**Supplementary Note: Single-residue swaps in a nanobody against a SIN-like family protein from Poaceae**

Target, SIN-like family protein (possibly one domain of it): MSTTLAKKTMNSTRPNVASKGPHSNMSKGRDGPSQGSDDLARSFLGTVFTANKVRSMQAVVRDLRQLAAKYASNRKDGSKLQALCNAAKNCASLPHDELNRKIHLVAVPGHSVFVAKHEDKRALRNIFILLFRHKEPNGTLTKQEVVAAAAKHIKREITDREYHQVVTEICISTEDGHLLLKNGDEP

Starting nanobody, numbered sequentially along the chain: EVQLVESGGGLVQPGGSLRLSCAASGYTSGIVDIGWYRQAPGKGREFVAAIIGVDITDYADSVKGRFTISRDNSKNTVYLQMNSLRAEDTAVYYCAADLLYDDDEYYWGQGTQVTVSS

Backbone model:
């Protein structure tokens, strides 16, 4: 293992396999090679994007190293953590082109950052990302631009509540009231 | 400020079921693990179940097959479905979480009482 245990719990595939509980292993040898590796990367990168929905590549690497450090400390939940620590270290050490491909399992690019692709309000969030991609780096958006694009692509009027929620997730407001995409470097 | 708020405790008969919820808020970094501990009168806190990262689950042997931990990613809420409850499951159940950037200590909720009795 390289081993195992994903969408699962266990220890190598089994809830009540004769030995250790599900905690111990991700019997990874059972999946195709690239798929097993992607499952762990998706889990680690999912953790990275849980609180911060926008991250630069530098921040992703920093967060993965911190995650490995958390797994290295003695945790109450048993012995699985050493295997997770080793896997997180390996993920953080990937060449940036390989890490970029793994990040796309959980996020989409927007200029020089990555934006989480979680399901809640995904269609509206994708409109923001599309609009930012068509601007120069560090370009701004207005609410009017977002509303117009949403009417065209989503074919409904968006509420102020939806709009504000996505703004809070991925933008910073300028003094003029325009929107910038977050730079994704904050810890 | 990080807050973990438990709900769903109560009184049930042996063999019954309860579903506990833990709503997490105020965190500024990723949640490394989140789960449940319990403390019976006169005893220390003991591990019950946790989600490590986004989808890796772990259970104490005493609850395997009876309890199921799950997470609603859209609401940052963790659930503990407790089935086939027994008198020895009576305890205060605490939600606990560890964060990516913190002092290597768990954050704890205030607890919710579960009582299993005839």

Whether each swap strengthened, weakened or kept binding was decided by computation, and the structures were likewise modelled, not measured.

(1) The first mutant carried the swap aspartate 33 to glutamate, in CDR1. In the starting design, Asp33 made only slight contact with the target's Arg75. The swap was predicted to be helpful, and the mutant became the best design so far. The pose shifted, yet Glu33 showed no lasting contact of its own with the target. Both residues are acidic and differ only in length, so the modelled contacts do not explain the gain.

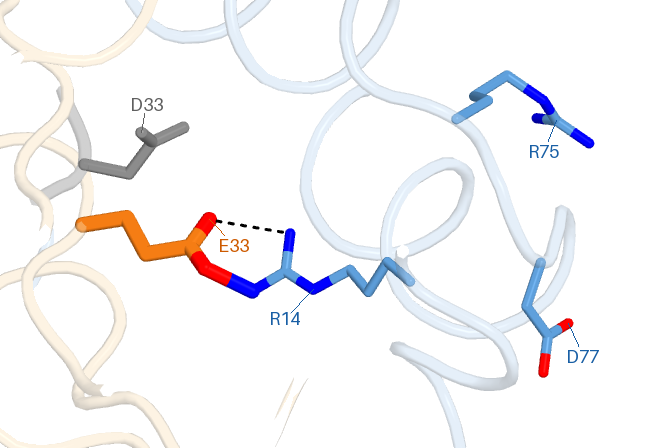
Close-up of the aspartate 33 to glutamate swap, with the old side chain in gray, the new one in orange and the target's Arg14, Arg75 and Asp77 in blue. Dashes in these pictures mark polar contacts in a single prediction; the text follows the consensus of the predictions, so the two can differ.

(2) In CDR3, tyrosine 101 was changed to serine in the best design so far, which now carried Glu33. Tyr101 hydrogen-bonded to the target's Asp63 and lay against Asp63, Gln66 and Pro187. The mutant scored far below the best design, which was kept. Ser101 only grazed Gln66, while new contacts elsewhere, including backbone hydrogen bonds from Val54 to the target's Ser43 and from Asp103 to its Lys70, did not make up the difference. The likely reason is the loss of the large aromatic ring, which serine cannot replace.

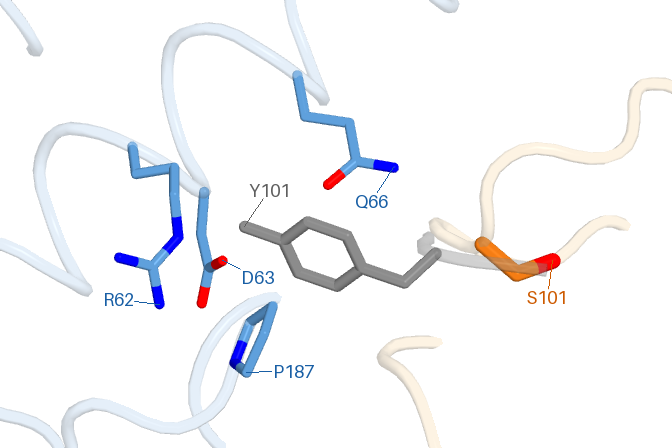
Close-up of the tyrosine 101 to serine swap, with the target's Arg62, Asp63, Gln66 and Pro187.

(3) The next swap was aspartate 98 to leucine, also in CDR3. Asp98 formed salt bridges with two target lysines, Lys8 and Lys70. The swap was predicted to destabilize the complex, and it was not carried forward. Leu98 had only light contact with the target's Lys70 and Asn74, although the backbones of Asp102 and Asp103 gained hydrogen bonds to Lys70. Leucine has no charge to offer a lysine, which probably accounts for the loss.

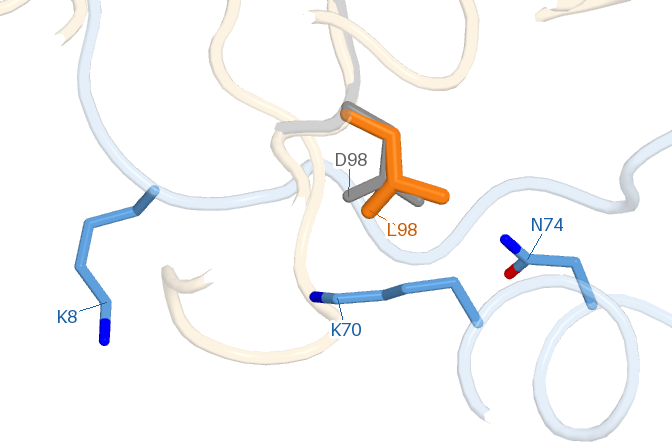
Close-up of the aspartate 98 to leucine swap, with the target's Lys8, Lys70 and Asn74.

(4) Leucine 100 to tyrosine was tried at the neighboring part of CDR3. Leu100 nestled against the target's Asp63, Gln66 and Leu67, and its backbone hydrogen-bonded to Gln66. This mutant was predicted to be strongly harmful and was set aside. The model did not settle on a trustworthy placement, so no new contacts can be read from it. Tyrosine is bulkier than leucine and carries a polar hydroxyl, and it may simply not fit the space that leucine filled.

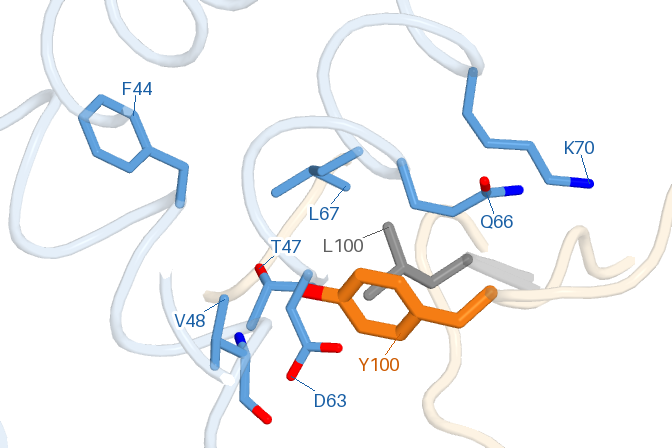
Close-up of the leucine 100 to tyrosine swap, with the target's Phe44, Thr47, Val48, Asp63, Gln66, Leu67 and Lys70.

(5) Tyrosine 106 to tryptophan exchanged one aromatic residue of CDR3 for a larger one. Tyr106 rested against the target's Lys8. The swap was predicted to be harmless, neither gaining nor losing appreciably, and the best design so far stayed in place. In the shifted pose, Trp106 lay against the target's Arg14 instead. Either ring can pack along a long basic side chain, which may be why the exchange was neutral.

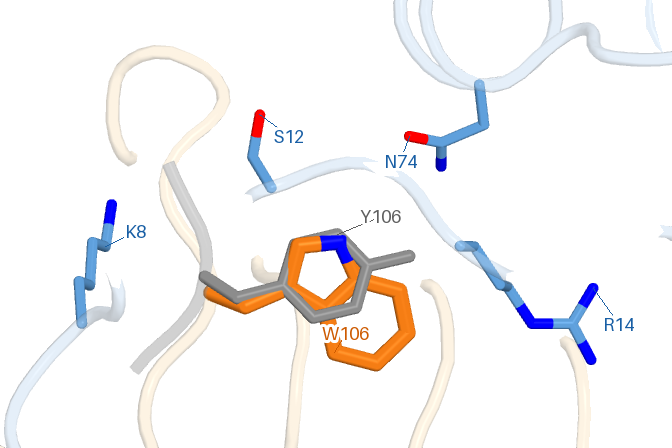
Close-up of the tyrosine 106 to tryptophan swap, with the target's Lys8, Ser12, Arg14 and Asn74.

(6) In CDR2, aspartate 58 was changed to asparagine. Asp58 made a salt bridge with the target's Lys80 and packed against its Val17. The mutant scored below the best design so far and was dropped. Asn58 kept neither contact. Since asparagine is nearly the same size as aspartate but uncharged, the missing negative charge is the likeliest cause.

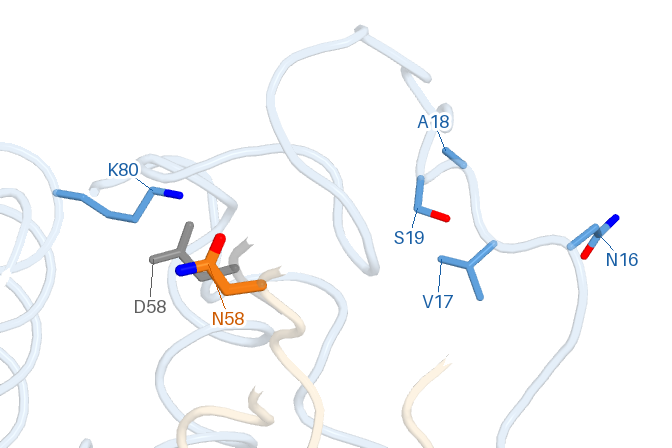
Close-up of the aspartate 58 to asparagine swap, with the target's Asn16, Val17, Ala18, Ser19 and Lys80.

(7) Glutamate 105 to glutamine removed a charge from CDR3. Glu105 had no steady contact with the target. The predicted effect was close to nil, and the best design so far was unchanged. Gln105 likewise found no lasting partner, which suits a position that seems to contribute little directly.

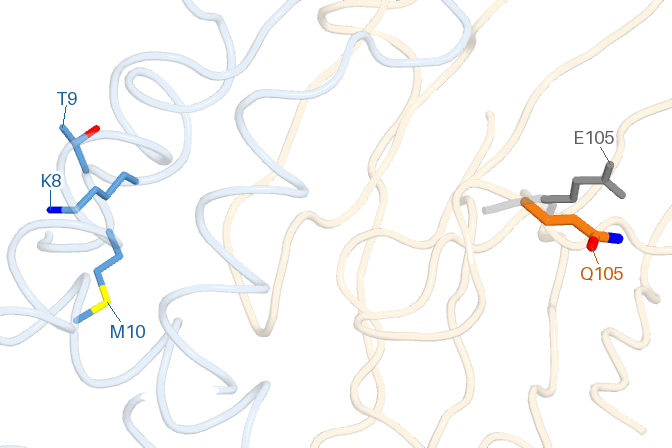
Close-up of the glutamate 105 to glutamine swap, with the target's Lys8, Thr9 and Met10.

(8) Leucine 100 was next changed to asparagine. As before, the leucine sat against the target's Asp63, Gln66 and Leu67, with a backbone hydrogen bond to Gln66. The swap was predicted to destabilize the complex severely, and the leucine was retained. Again the modelled placement was too uncertain to give contacts. Asparagine is similar in size to leucine but polar, so the loss of a greasy side chain beside Leu67 is a plausible reason.

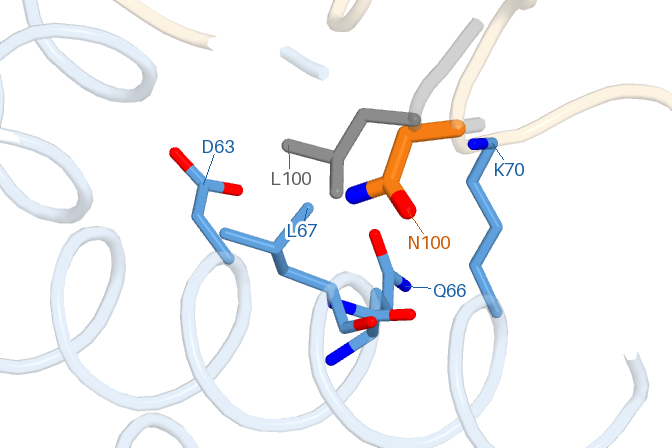
Close-up of the leucine 100 to asparagine swap, with the target's Asp63, Gln66, Leu67 and Lys70.

(9) A third swap at this position, leucine 100 to valine, kept the side chain apolar but made it smaller. The contacts at stake were the same ones with Asp63, Gln66 and Leu67. The mutant scored below the best design so far, though less drastically than the tyrosine and asparagine versions, and was not adopted. Val100 kept the backbone hydrogen bond and packing on Gln66 but lost its packing on Asp63 and Leu67. Ile52 and Val54 gained backbone hydrogen bonds to the target's Ser43, and Ile52 moved from Tyr71 to Leu81. Valine is probably too short to fill leucine's place.

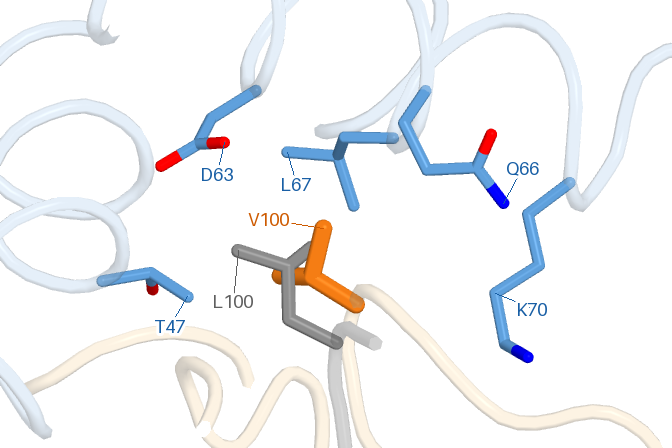
Close-up of the leucine 100 to valine swap, with the target's Thr47, Asp63, Gln66, Leu67 and Lys70.

(10) Tyrosine 107 to tryptophan was made near the end of CDR3, where the tyrosine had no steady target contact. The swap made no real difference to predicted binding, so the best design so far stood. Trp107 did pack against the target's Ala6 and Lys7, Ile52 gained contact with Leu81, and Asp58 formed a salt bridge with Arg75. Why these additions brought no gain is not evident from the model.

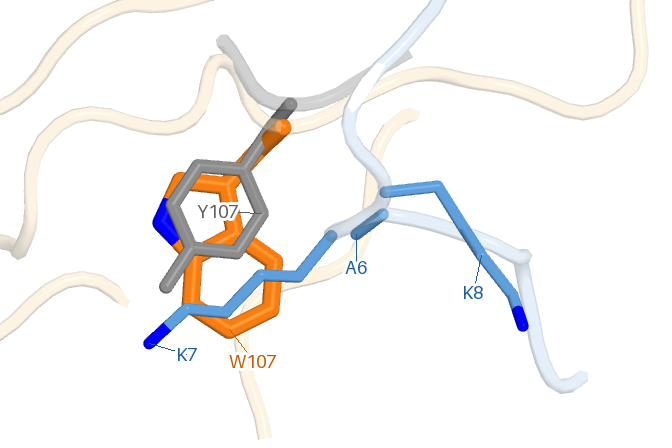
Close-up of the tyrosine 107 to tryptophan swap, with the target's Ala6, Lys7 and Lys8.

(11) Tyrosine 101 to histidine returned to the residue that bonded to the target's Asp63 and packed on Asp63, Gln66 and Pro187. Predicted binding was about level with the best design so far, which was kept. His101 hydrogen-bonded to the target's Asn52 and Gln66, and Glu33 gained a hydrogen bond to Asn74, while Asp55 lost its bond to Ser43. Histidine retains both a ring and hydrogen-bonding ability, which may explain why it was tolerated.

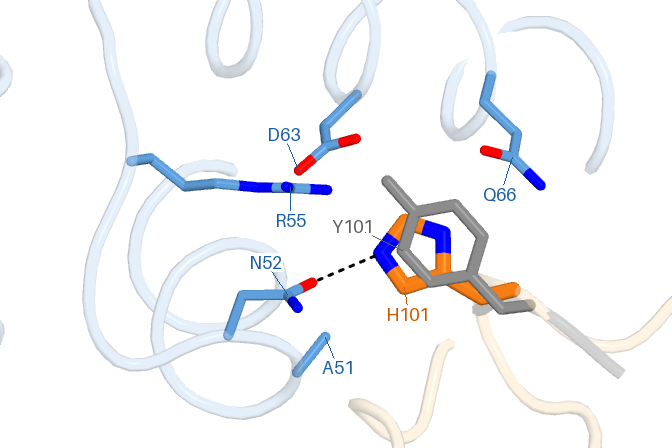
Close-up of the tyrosine 101 to histidine swap, with the old binder laid onto the new pose and the target's Ala51, Asn52, Arg55, Asp63 and Gln66 drawn.

(12) In CDR2, glycine 53 was changed to arginine. Gly53 lightly touched the target's Ser43, Thr47 and Tyr71. The mutant was predicted to be far weaker and was discarded. Arg53 did pack on the target's Leu40, Ser43 and Leu84, but Val32 and Ile52 lost their contact with Tyr71, and Val54 lost its contact with Ser43. A side chain this large probably pushed its neighbors out of place.

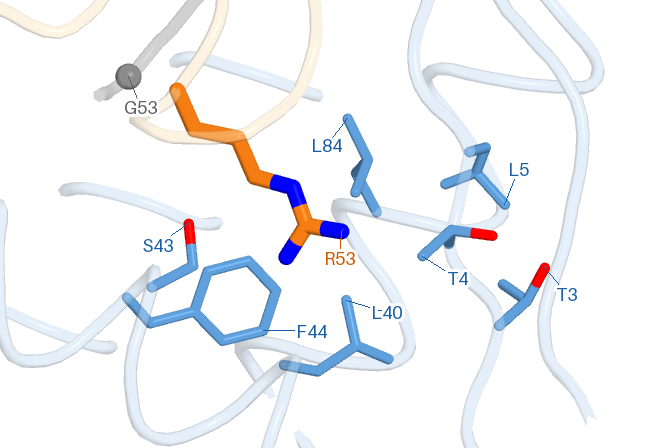
Close-up of the glycine 53 to arginine swap, with the target's Thr3, Thr4, Leu5, Leu40, Ser43, Phe44 and Leu84.

(13) Aspartate 58 to serine tested the CDR2 residue that was bridged to the target's Lys80 and packed on Val17. It was predicted to be harmful, and the aspartate remained. Ser58 had no steady contact, and Asp55 also lost its hydrogen bond to Ser43. As with asparagine, the absent charge is the simplest explanation.

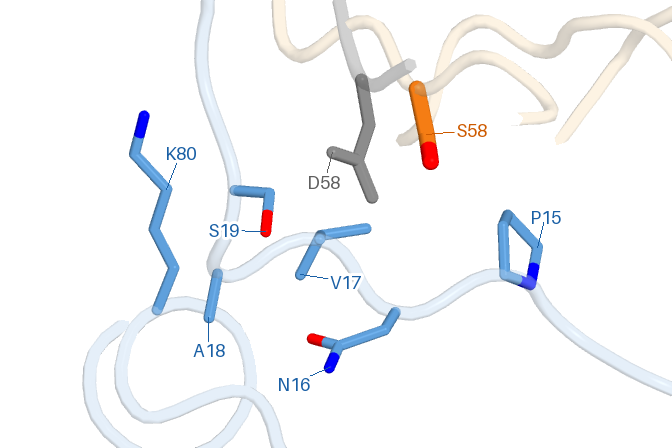
Close-up of the aspartate 58 to serine swap, with the target's Pro15, Asn16, Val17, Ala18, Ser19 and Lys80.

(14) Isoleucine 31 to threonine changed a CDR1 residue that only brushed the target's Thr47. The mutant scored below the best design so far, which was left as it was. Thr31 brushed Thr47 just as lightly. Elsewhere, Ile52 gained packing on Leu81 and Val32 lost its packing on Tyr71. The direct contacts do not account for the drop, though the loss at Val32 may have contributed.

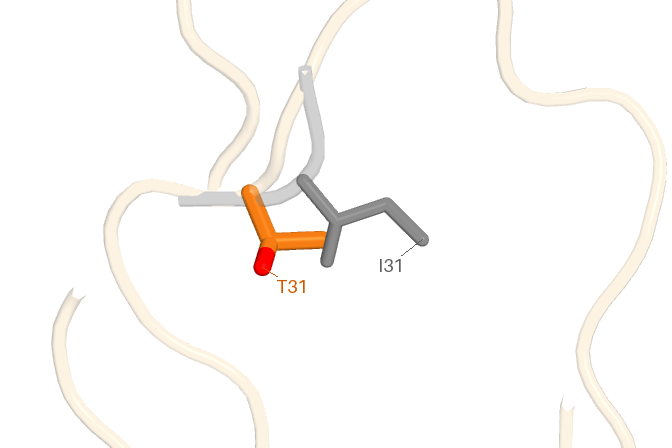
Close-up of the isoleucine 31 to threonine swap, where no target residue is close enough to be drawn.

(15) Tyrosine 107 to phenylalanine took only the hydroxyl from a residue without steady target contact. The computed outcome was neutral, and the swap was not carried forward. Phe107 packed on the target's Lys7. The hydroxyl had no target partner to lose, which is consistent with the small effect.

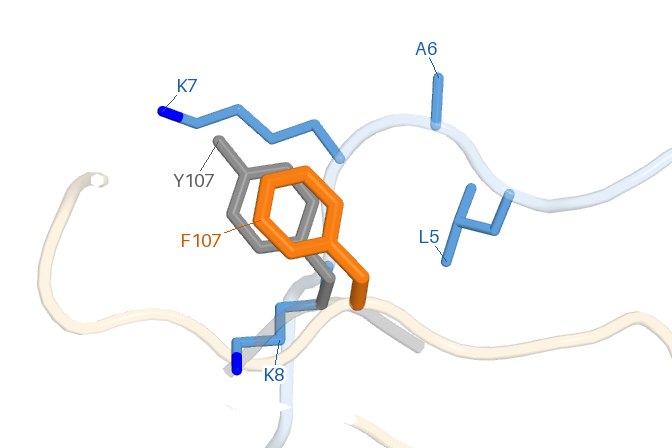
Close-up of the tyrosine 107 to phenylalanine swap, with the target's Leu5, Ala6, Lys7 and Lys8.

(16) Glycine 53 to alanine placed a single methyl group where the glycine had lightly touched the target's Ser43, Thr47 and Tyr71. The swap was predicted to stabilize the complex, and this mutant, with Glu33 and Ala53 together, became the best design so far. Ala53 packed on Ser43. The methyl probably adds a little contact without the bulk of arginine.

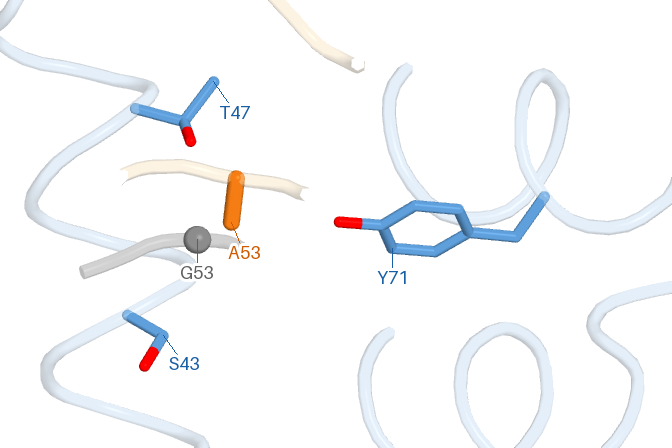
Close-up of the glycine 53 to alanine swap, with the target's Ser43, Thr47 and Tyr71.

(17) Isoleucine 56 to glutamine was made in this new background. Ile56, in CDR2, had loose contact with the target's Val17, Leu40, Ser43 and Leu84. The mutant was predicted to be much worse and was rejected. This came despite a hydrogen bond from Gln56 to Ser43, packing on Leu84 and a new backbone hydrogen bond from Thr57 to Lys80. A polar side chain is perhaps poorly suited to a setting with several apolar neighbors.

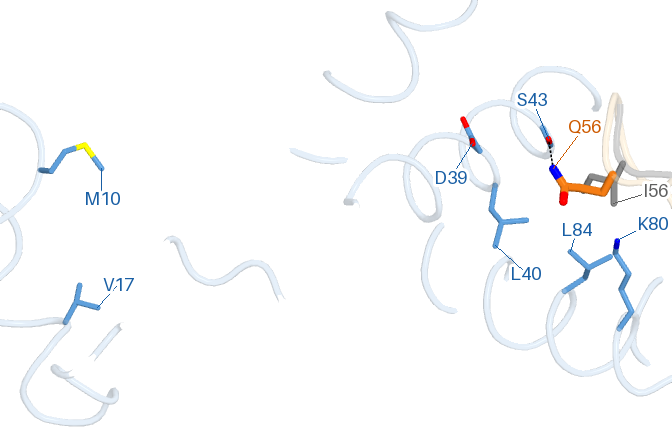
Close-up of the isoleucine 56 to glutamine swap, with the target's Met10, Val17, Asp39, Leu40, Ser43, Lys80 and Leu84.

(18) Aspartate 102 to asparagine neutralized a CDR3 residue that formed a salt bridge with the target's Lys70. Predicted binding was essentially preserved, and the best design so far was retained. Asn102 held Lys70 through a hydrogen bond instead, which may have offset the lost charge.

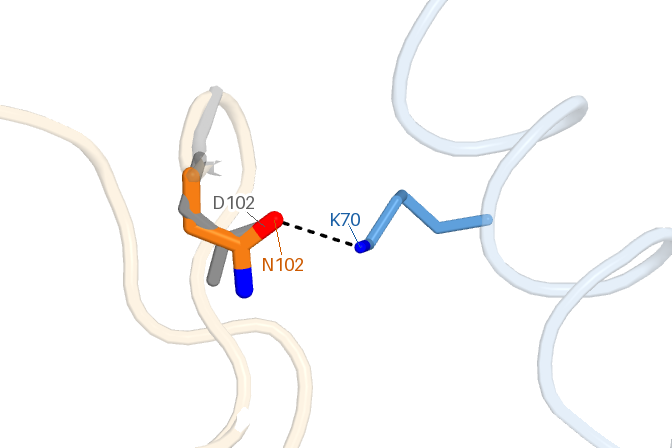
Close-up of the aspartate 102 to asparagine swap, with the old binder laid onto the new pose and the target's Lys70 drawn.

The overall best was therefore the mutant with glutamate 33 and alanine 53, predicted to bind far better than the starting design, with moderate confidence in its modelled interface: EVQLVESGGGLVQPGGSLRLSCAASGYTSGIVEIGWYRQAPGKGREFVAAIIAVDITDYADSVKGRFTISRDNSKNTVYLQMNSLRAEDTAVYYCAADLLYDDDEYYWGQGTQVTVSS

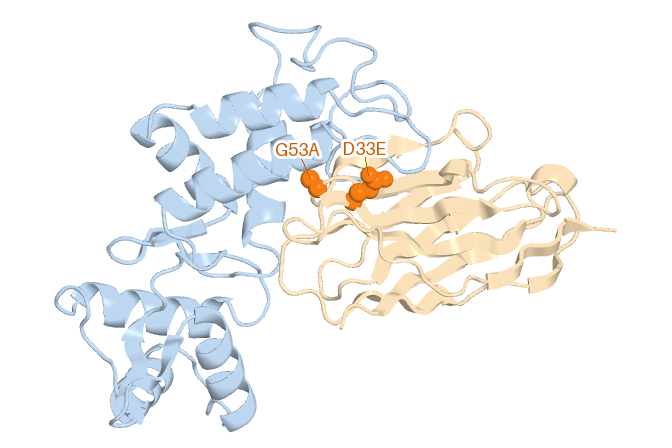
The whole final complex, with the target in pale blue, the binder in pale orange and the side chains that differ from the start as orange spheres.

Taken together, the predictions favor a binder whose CDR3 holds the target's helical surface around Asp63, Gln66, Leu67 and Lys70. Position 100 is best left as leucine: a larger, a polar and a shorter replacement all scored lower. Position 101 favors a ring that can also hydrogen-bond, since histidine matched tyrosine while serine fell far behind. An acidic residue is favored at 98, facing Lys70, whereas 102 tolerated asparagine. In CDR2, the predictions favor a very small side chain at 53, with alanine above glycine and arginine far below, an apolar one at 56, and aspartate at 58. The last rests on two uncharged replacements that both scored lower, although the final model shows no steady contact there. In CDR1, isoleucine 31 was preferred to threonine and glutamate 33 to aspartate. The final model pairs Glu33 with the target's Arg75, but the reason for that gain remains uncertain. Positions 105, 106 and 107 accepted the swaps tried with little predicted effect. What the predictions advise against is bulk at 53, polar replacements at 56 and 100, and loss of negative charge at 58 or 98.